Interviewer: The target is a predicted lipoprotein of the COG4315 family, from Micrococcales: MEETPAGFTLTTADTELGEVIVDADGNVVYHFDKDTQGADASACAGECATKWPAVPADADVELDGVSGETGTITGVDGEDQLTLNGWPLYYFAGDTEAGMTAGQGLMDVWWVLDPAGEPVH

The starting binder is a nanobody, numbered sequentially along its chain: EVQLLESGGGLVQPGGSLRLSCAASGRTVSELDMAWFRQAPGKERELVSEIESDGSLYYADSVKGRFTISRDNSKNTLYLQMNSLKPEDTAVYYCNALLMENLIPSDYWGQGTLVTVSS

How does it sit?

Designer: All structures and outcomes here are computed by structure prediction, not measured. The binder's CDR3 lies across the target's loops at Phe92 and Leu106, while CDR1 and CDR2 meet helical Glu47 and Lys51 and loop residue Lys34. Framework residues pack against the target's Met107 and Asp108. Throughout, swapped residues are the binder's, and the partners they touch are the target's.

Interviewer: Take Tyr58Phe in CDR2, with Leu103Ile and Asp107Glu in CDR3. Tyr58 packs against Lys34, Leu103 against Ala93 and Thr96, and Asp107 against Leu106, while also hydrogen-bonding to the backbone of target Met107.

Designer: Predicted binding is greatly reduced. The swaps look conservative, but no reliable pose emerges, so contacts cannot explain the loss.

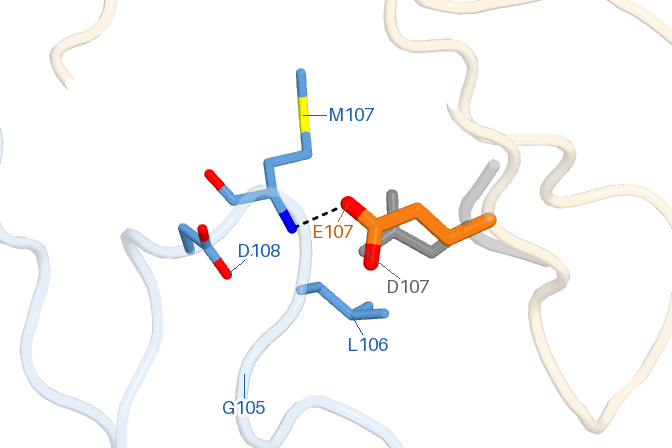
Asp107Glu near target Leu106, Met107 and Asp108, with the old side chain gray, the new one orange and target residues blue. Dashes in these pictures mark polar contacts in a single prediction; some don't hold up in repeat predictions, and the text doesn't count them.

Interviewer: What about Tyr58Arg, Leu103Val and Asp107Ile at those same positions, plus Asp33Ala in CDR1? Asp33 forms a salt bridge with Lys51, touches Met107 and lies near Glu47.

Designer: Computed binding goes down sharply, and the placement is uncertain. Alanine cannot form that salt bridge, and arginine may repel target Lys34.

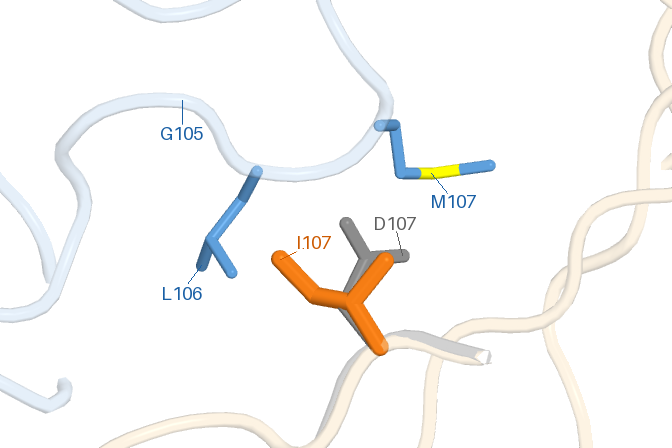
Asp107Ile, laid onto the earlier pose, beside target Leu106 and Met107.

Interviewer: In CDR2, Glu50 pairs with Lys34, and Asp54 hydrogen-bonds to Glu47 despite their shared charge. How do Glu50Tyr and Asp54Phe fare?

Designer: They are predicted to weaken binding greatly, with no dependable pose. Aromatic rings may be poor substitutes for those polar contacts.

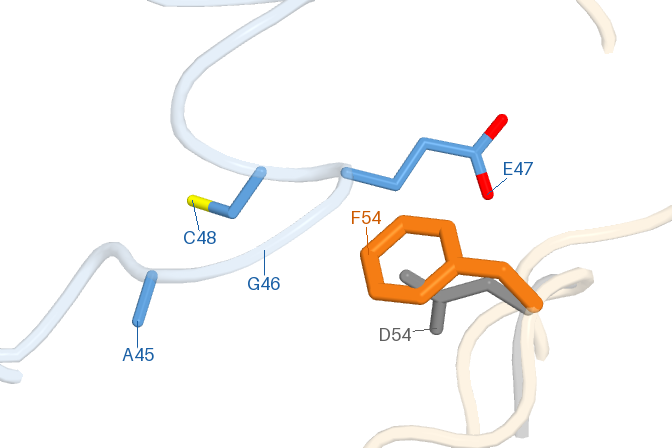
Asp54Phe, overlaid on the earlier pose, near target Ala45, Glu47 and Cys48.

Interviewer: And Tyr58Trp with Met100Phe? Tyr58 rests on Lys34, and Met100, in CDR3, on Lys51 and Phe92.

Designer: The pair is expected to hurt binding, though less severely. Without a trustworthy pose, I can't say which larger side chain matters.

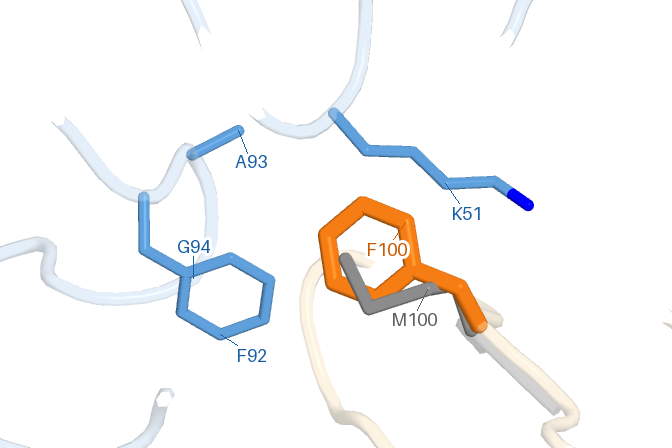
Met100Phe beside target Lys51, Phe92, Ala93 and Gly94.

Interviewer: Consider Ala35Val in CDR1, with Glu52Leu, Ser53His and Tyr58Asp in CDR2. Ala35 grazes Met107, Glu52 brushes Ala45, Glu47 and Cys48, Ser53 hydrogen-bonds to Glu47, and Tyr58 contacts Lys34.

Designer: Predicted binding falls steeply, and the binder finds no settled position. Three side chains grow close to the target, so crowding is possible.

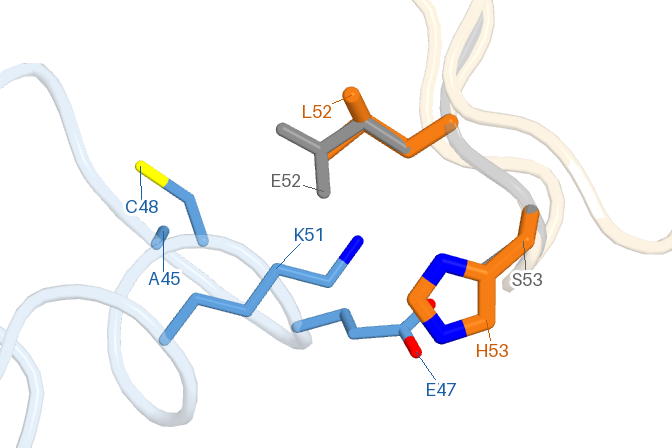
Glu52Leu and Ser53His, placed on the earlier pose, near target Ala45, Glu47, Cys48 and Lys51.

Interviewer: What happens with Asn96Tyr, Met100Phe and Leu103Arg, all in CDR3? Asn96 touches Met107, Met100 touches Lys51 and Phe92, and Leu103 touches Ala93 and Thr96.

Designer: Predicted binding is improved, and this candidate becomes the current lead. Tyr96 adds a hydrogen bond to Met107's backbone. Phe100 keeps both partners and extends over Ala93 and Gly94. Arg103 hydrogen-bonds to Ala93's backbone while still contacting Thr96. Broader packing and new backbone bonds probably outweigh the packing lost at binder Asp33, Leu47 and Asp107, though no swap is isolated.

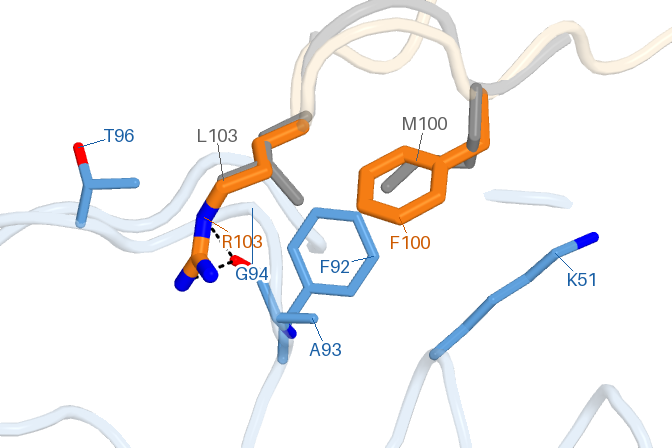
Met100Phe and Leu103Arg with target Lys51, Phe92, Ala93, Gly94 and Thr96.

Interviewer: On that lead, try Ser53Thr and Asp107Glu. Ser53 hydrogen-bonds to Glu47, and Asp107 now only skims Leu106.

Designer: Computed binding goes up substantially, so both swaps join the current lead. Glu107 packs against Leu106 and hydrogen-bonds to Met107's backbone. Thr53 only brushes Glu47, and binder Leu98 loses its packing on Leu106 and Met107. Glutamate's extra reach may suit the remodelled CDR3, although the same swap appeared in an unfavorable combination earlier.

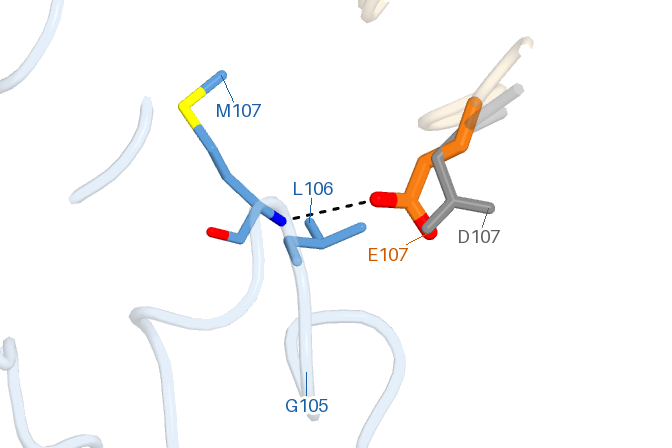
Asp107Glu next to target Gly105, Leu106 and Met107.

Interviewer: How about Glu50Gln, Thr53Ala, Asp54Glu and Tyr58Val across CDR2? Glu50 pairs with Lys34 and now touches Met107. Thr53 and Asp54 meet Glu47, and Tyr58 lies on Lys34.

Designer: They are expected to hurt binding badly. Gln50 retains Met107 but loses the salt bridge, and Val58 scarcely reaches Lys34. Ala53 makes no lasting contact, while Glu54 loses the backbone hydrogen bond and keeps the like charge. The hold on both charged target residues appears to loosen.

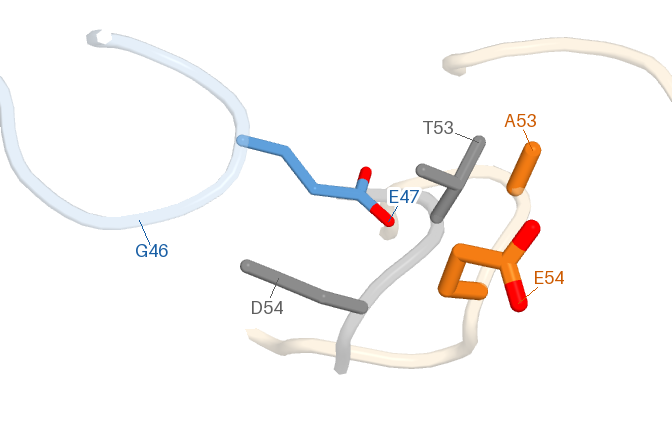
Asp54Glu and Thr53Ala near target Gly46 and Glu47.

Interviewer: Suppose we make Glu50Ile, Tyr96His and Phe100Ile. Glu50 holds Lys34, Tyr96 bonds to Met107's backbone, and Phe100 spans Lys51 and Phe92 through Gly94.

Designer: Predicted binding is much reduced. Ile50 and His96 still touch Met107, but the salt bridge and hydrogen bond disappear, and Ile100 misses Ala93 and Gly94. Binder Leu98 regains its packing, apparently too little to compensate.

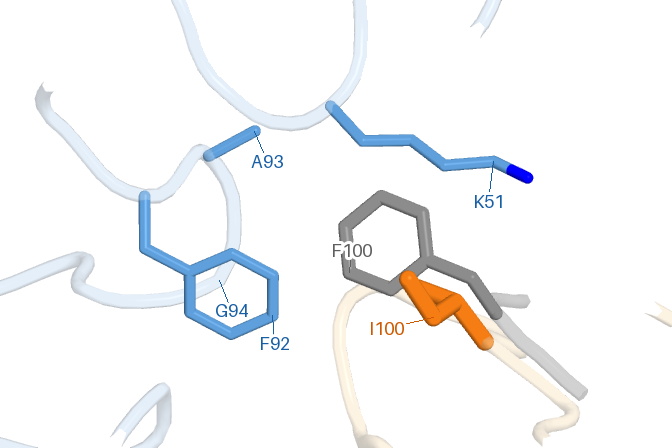
Phe100Ile beside target Lys51, Phe92, Ala93 and Gly94.

Interviewer: What of Glu50Lys, Asp54His, Tyr96Thr and Pro105Phe? The first three old residues engage Lys34, Glu47 and Met107, respectively, while CDR3's Pro105 sits against Phe92 and Leu106.

Designer: Computed binding drops heavily, without a credible pose. Lys50 would face the target's positive Lys34, and phenylalanine may not fit proline's space.

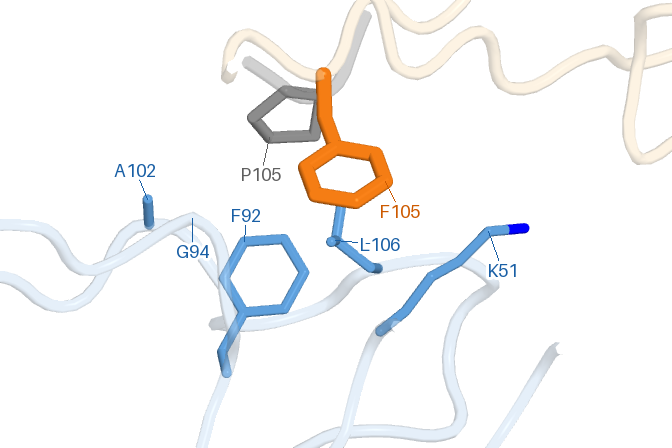
Pro105Phe, superimposed on the earlier pose, near target Phe92, Ala102 and Leu106.

Interviewer: And Arg103Asn, Pro105Ala and Glu107Asp? Arg103 bonds to Ala93's backbone, Pro105 contacts Phe92 and Leu106, and Glu107 engages Leu106 and Met107.

Designer: These are predicted to weaken binding considerably, and the pose is unresolved. All three side chains shrink, so CDR3 may fall short of its partners.

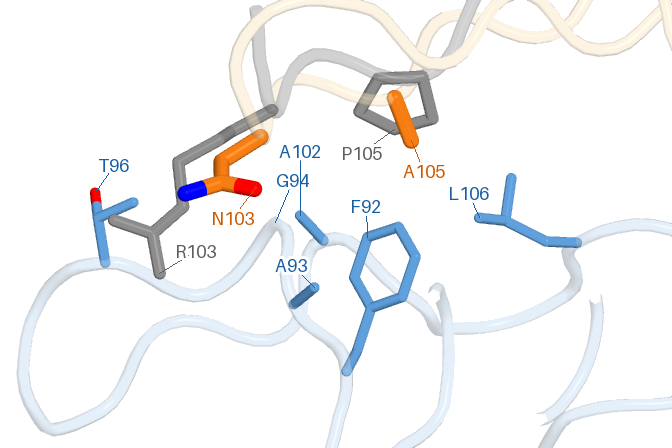
Arg103Asn and Pro105Ala near target Phe92, Ala93, Thr96 and Leu106.

Interviewer: Tyr96Asn, Phe100Met, Arg103Leu and Glu107Asp restore the starting CDR3. The lead's residues there cover Lys51, the Phe92 loop, Leu106 and Met107. What follows?

Designer: A large fall in predicted binding. Asn96 and Leu103 lack the backbone hydrogen bonds, and Met100 covers less surface. Asp107 keeps Glu107's contacts, and binder Asp33 and Leu98 recover packing. Only Thr53 now differs from the start, so it cannot sustain the gains alone.

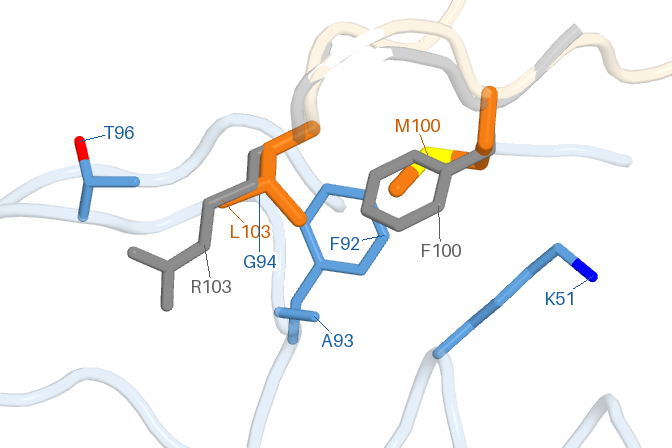
Phe100Met and Arg103Leu with target Lys51, Phe92, Ala93 and Thr96.

Interviewer: Tyr96 and Glu107 both hydrogen-bond to target Met107's backbone. What do Tyr96Lys and Glu107Asp do?

Designer: Computed binding goes far down, with no convincing placement. Lysine may replace tyrosine's ring poorly against the nonpolar methionine, but the swaps can't be separated.

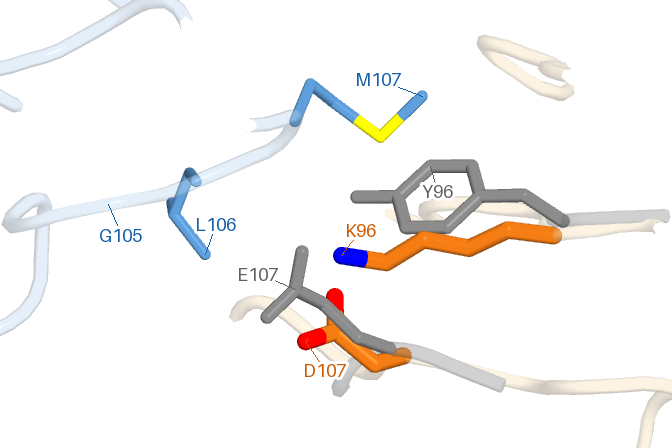
Tyr96Lys and Glu107Asp near target Gly105, Leu106 and Met107.

Interviewer: How about Tyr58Phe with Arg103Asn? Tyr58 leans on Lys34, and Arg103 reaches Ala93's backbone and Thr96.

Designer: Predicted binding is strongly reduced. Phe58 still packs against Lys34, whereas Asn103 loses the hydrogen bond and just grazes Ala93 and Gly94. That suggests length matters at 103, though losing tyrosine's hydroxyl could contribute.

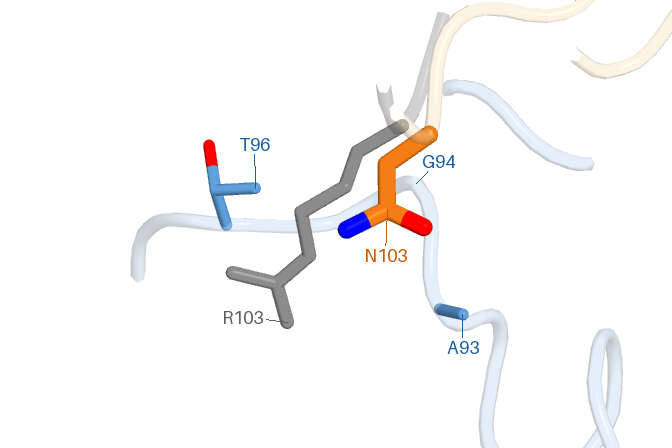
Arg103Asn beside target Ala93, Gly94 and Thr96.

Interviewer: Take Thr28Ala and Leu32Phe in CDR1, with Asp54Gln and Tyr58Trp. Thr28 and Leu32 have no consistent target contact. Asp54 bonds to Glu47's backbone, near its negative charge, and Tyr58 touches Lys34.

Designer: The set is predicted to strengthen binding, and all four enter the current lead. Gln54 gives up the hydrogen bond but packs against Glu47 without charge repulsion. Trp58 rests on Lys34, binder Leu47 gains contact with Met107, and Ala28 and Phe32 stay clear. Charge relief and a broader ring are plausible reasons, though earlier candidates neutral at 54 or carrying Trp58 fared worse alongside other swaps.

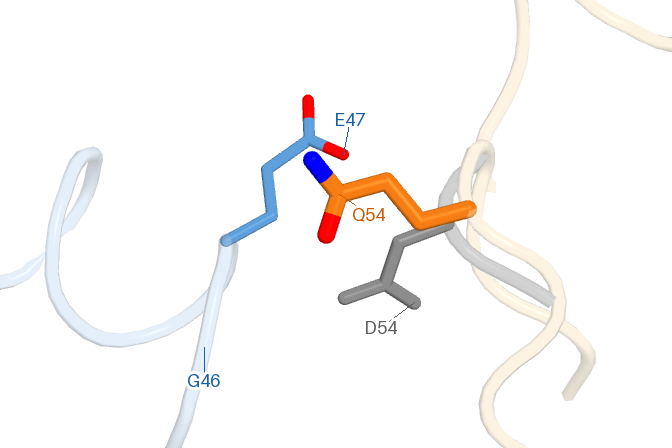
Asp54Gln next to target Gly46 and Glu47.

Interviewer: What about Thr53His, Gln54Lys, Trp58Gln and Glu107Asn? Thr53 now hydrogen-bonds to Glu47, which Gln54 also touches. Trp58 covers Lys34, and Glu107 holds Leu106 and Met107.

Designer: They are expected to hurt binding greatly, and the pose is unreliable. Lys54 might attract target Glu47, but any benefit is hidden among changes to established contacts.

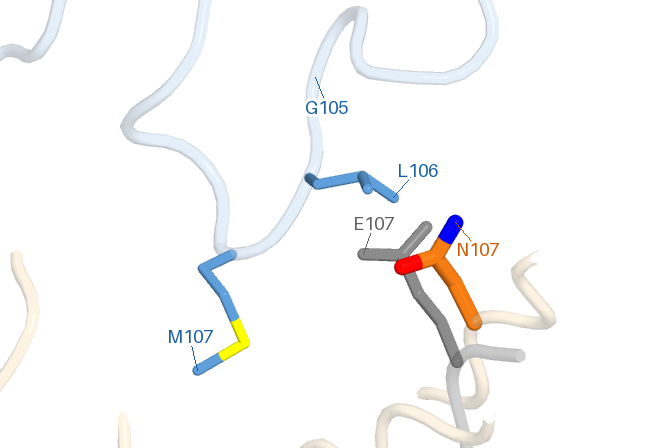
Glu107Asn near target Gly105, Leu106 and Met107.

Interviewer: And Ser56Gly, Trp58Tyr, Tyr96Asn and Pro105Ala? Ser56, in CDR2, has no stable partner. The others contact Lys34, Met107, and Phe92 with Leu106, respectively.

Designer: Computed binding declines sharply, leaving no clear pose. Smaller side chains could reduce packing, and adding glycine while removing proline may loosen the loops.

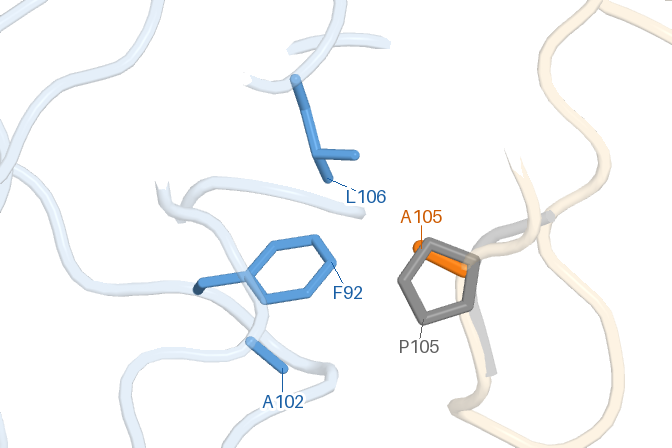
Pro105Ala beside target Phe92, Ala102 and Leu106.

Interviewer: Consider Asp33Leu, Thr53Gly, Tyr96Trp and Arg103Gly. Asp33 pairs with Lys51, and the others hydrogen-bond to Glu47, Met107 and Ala93, respectively.

Designer: Predicted binding is far weaker, and the placement is doubtful. Leucine and glycine cannot make those side-chain bonds, so this says little about tryptophan itself.

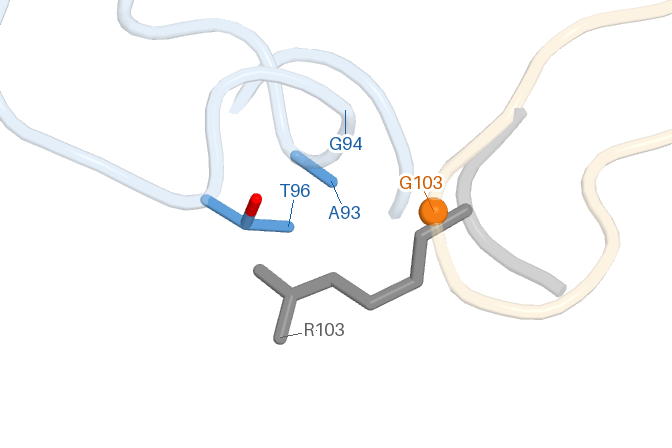
Arg103Gly near target Ala93, Gly94 and Thr96.

Interviewer: What happens with Asp33Leu, Glu50Pro and Tyr96Lys? Asp33 and Glu50 pair with Lys51 and Lys34, and Tyr96 engages Met107.

Designer: Computed binding again goes down greatly, with no secure pose. Both acidic partners for the target's lysines vanish, and proline may distort the binder's strand.

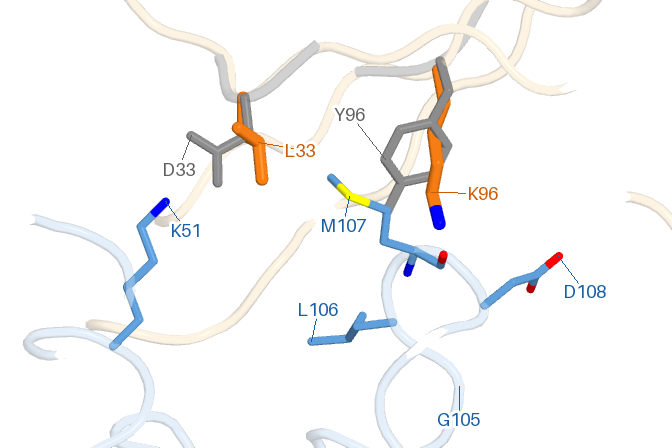
Asp33Leu and Tyr96Lys, laid onto the earlier pose, near target Lys51, Leu106, Met107 and Asp108.

Interviewer: Which design comes out best overall?

Designer: The current lead, carrying Thr28Ala, Leu32Phe, Ser53Thr, Asp54Gln, Tyr58Trp, Asn96Tyr, Met100Phe, Leu103Arg and Asp107Glu. Its predicted binding is greatly improved over the start, and its modelled interface is confident.

Its sequence is: EVQLLESGGGLVQPGGSLRLSCAASGRAVSEFDMAWFRQAPGKERELVSEIETQGSLWYADSVKGRFTISRDNSKNTLYLQMNSLKPEDTAVYYCYALLFENRIPSEYWGQGTLVTVSS

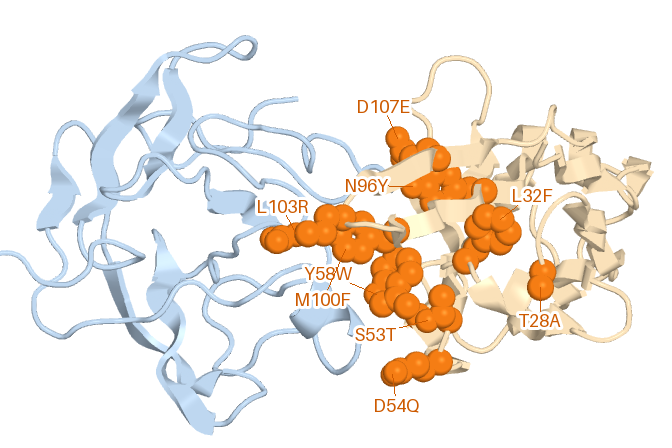
The whole final complex, with the target pale blue, the binder pale orange and side chains that differ from the start as orange spheres.

Interviewer: So what does this target want from a binder?

Designer: The predictions favor a CDR3 that combines packing with hydrogen bonds to the target's backbone: Tyr96 and Glu107 at Met107, and long Arg103 at Ala93. They favor aromatic Phe100 across the Phe92 loop and compact Pro105 against Phe92 and Leu106.

Around that core, acidic Asp33 and Glu50 pair with the target's Lys51 and Lys34, and Trp58 packs against Lys34. Small, polar Thr53 and neutral Gln54 suit target Glu47. The framework's Phe37 and Leu47 cover target Met107, while its Arg45 pairs with Asp108, though none of those three is varied.

Since the swaps come in groups, each preference is an inference. The predictions argue against removing the acids facing the target's lysines, shortening the CDR3 side chains that reach its backbone, or putting small residues in place of the rings at binder positions 58, 96 and 100.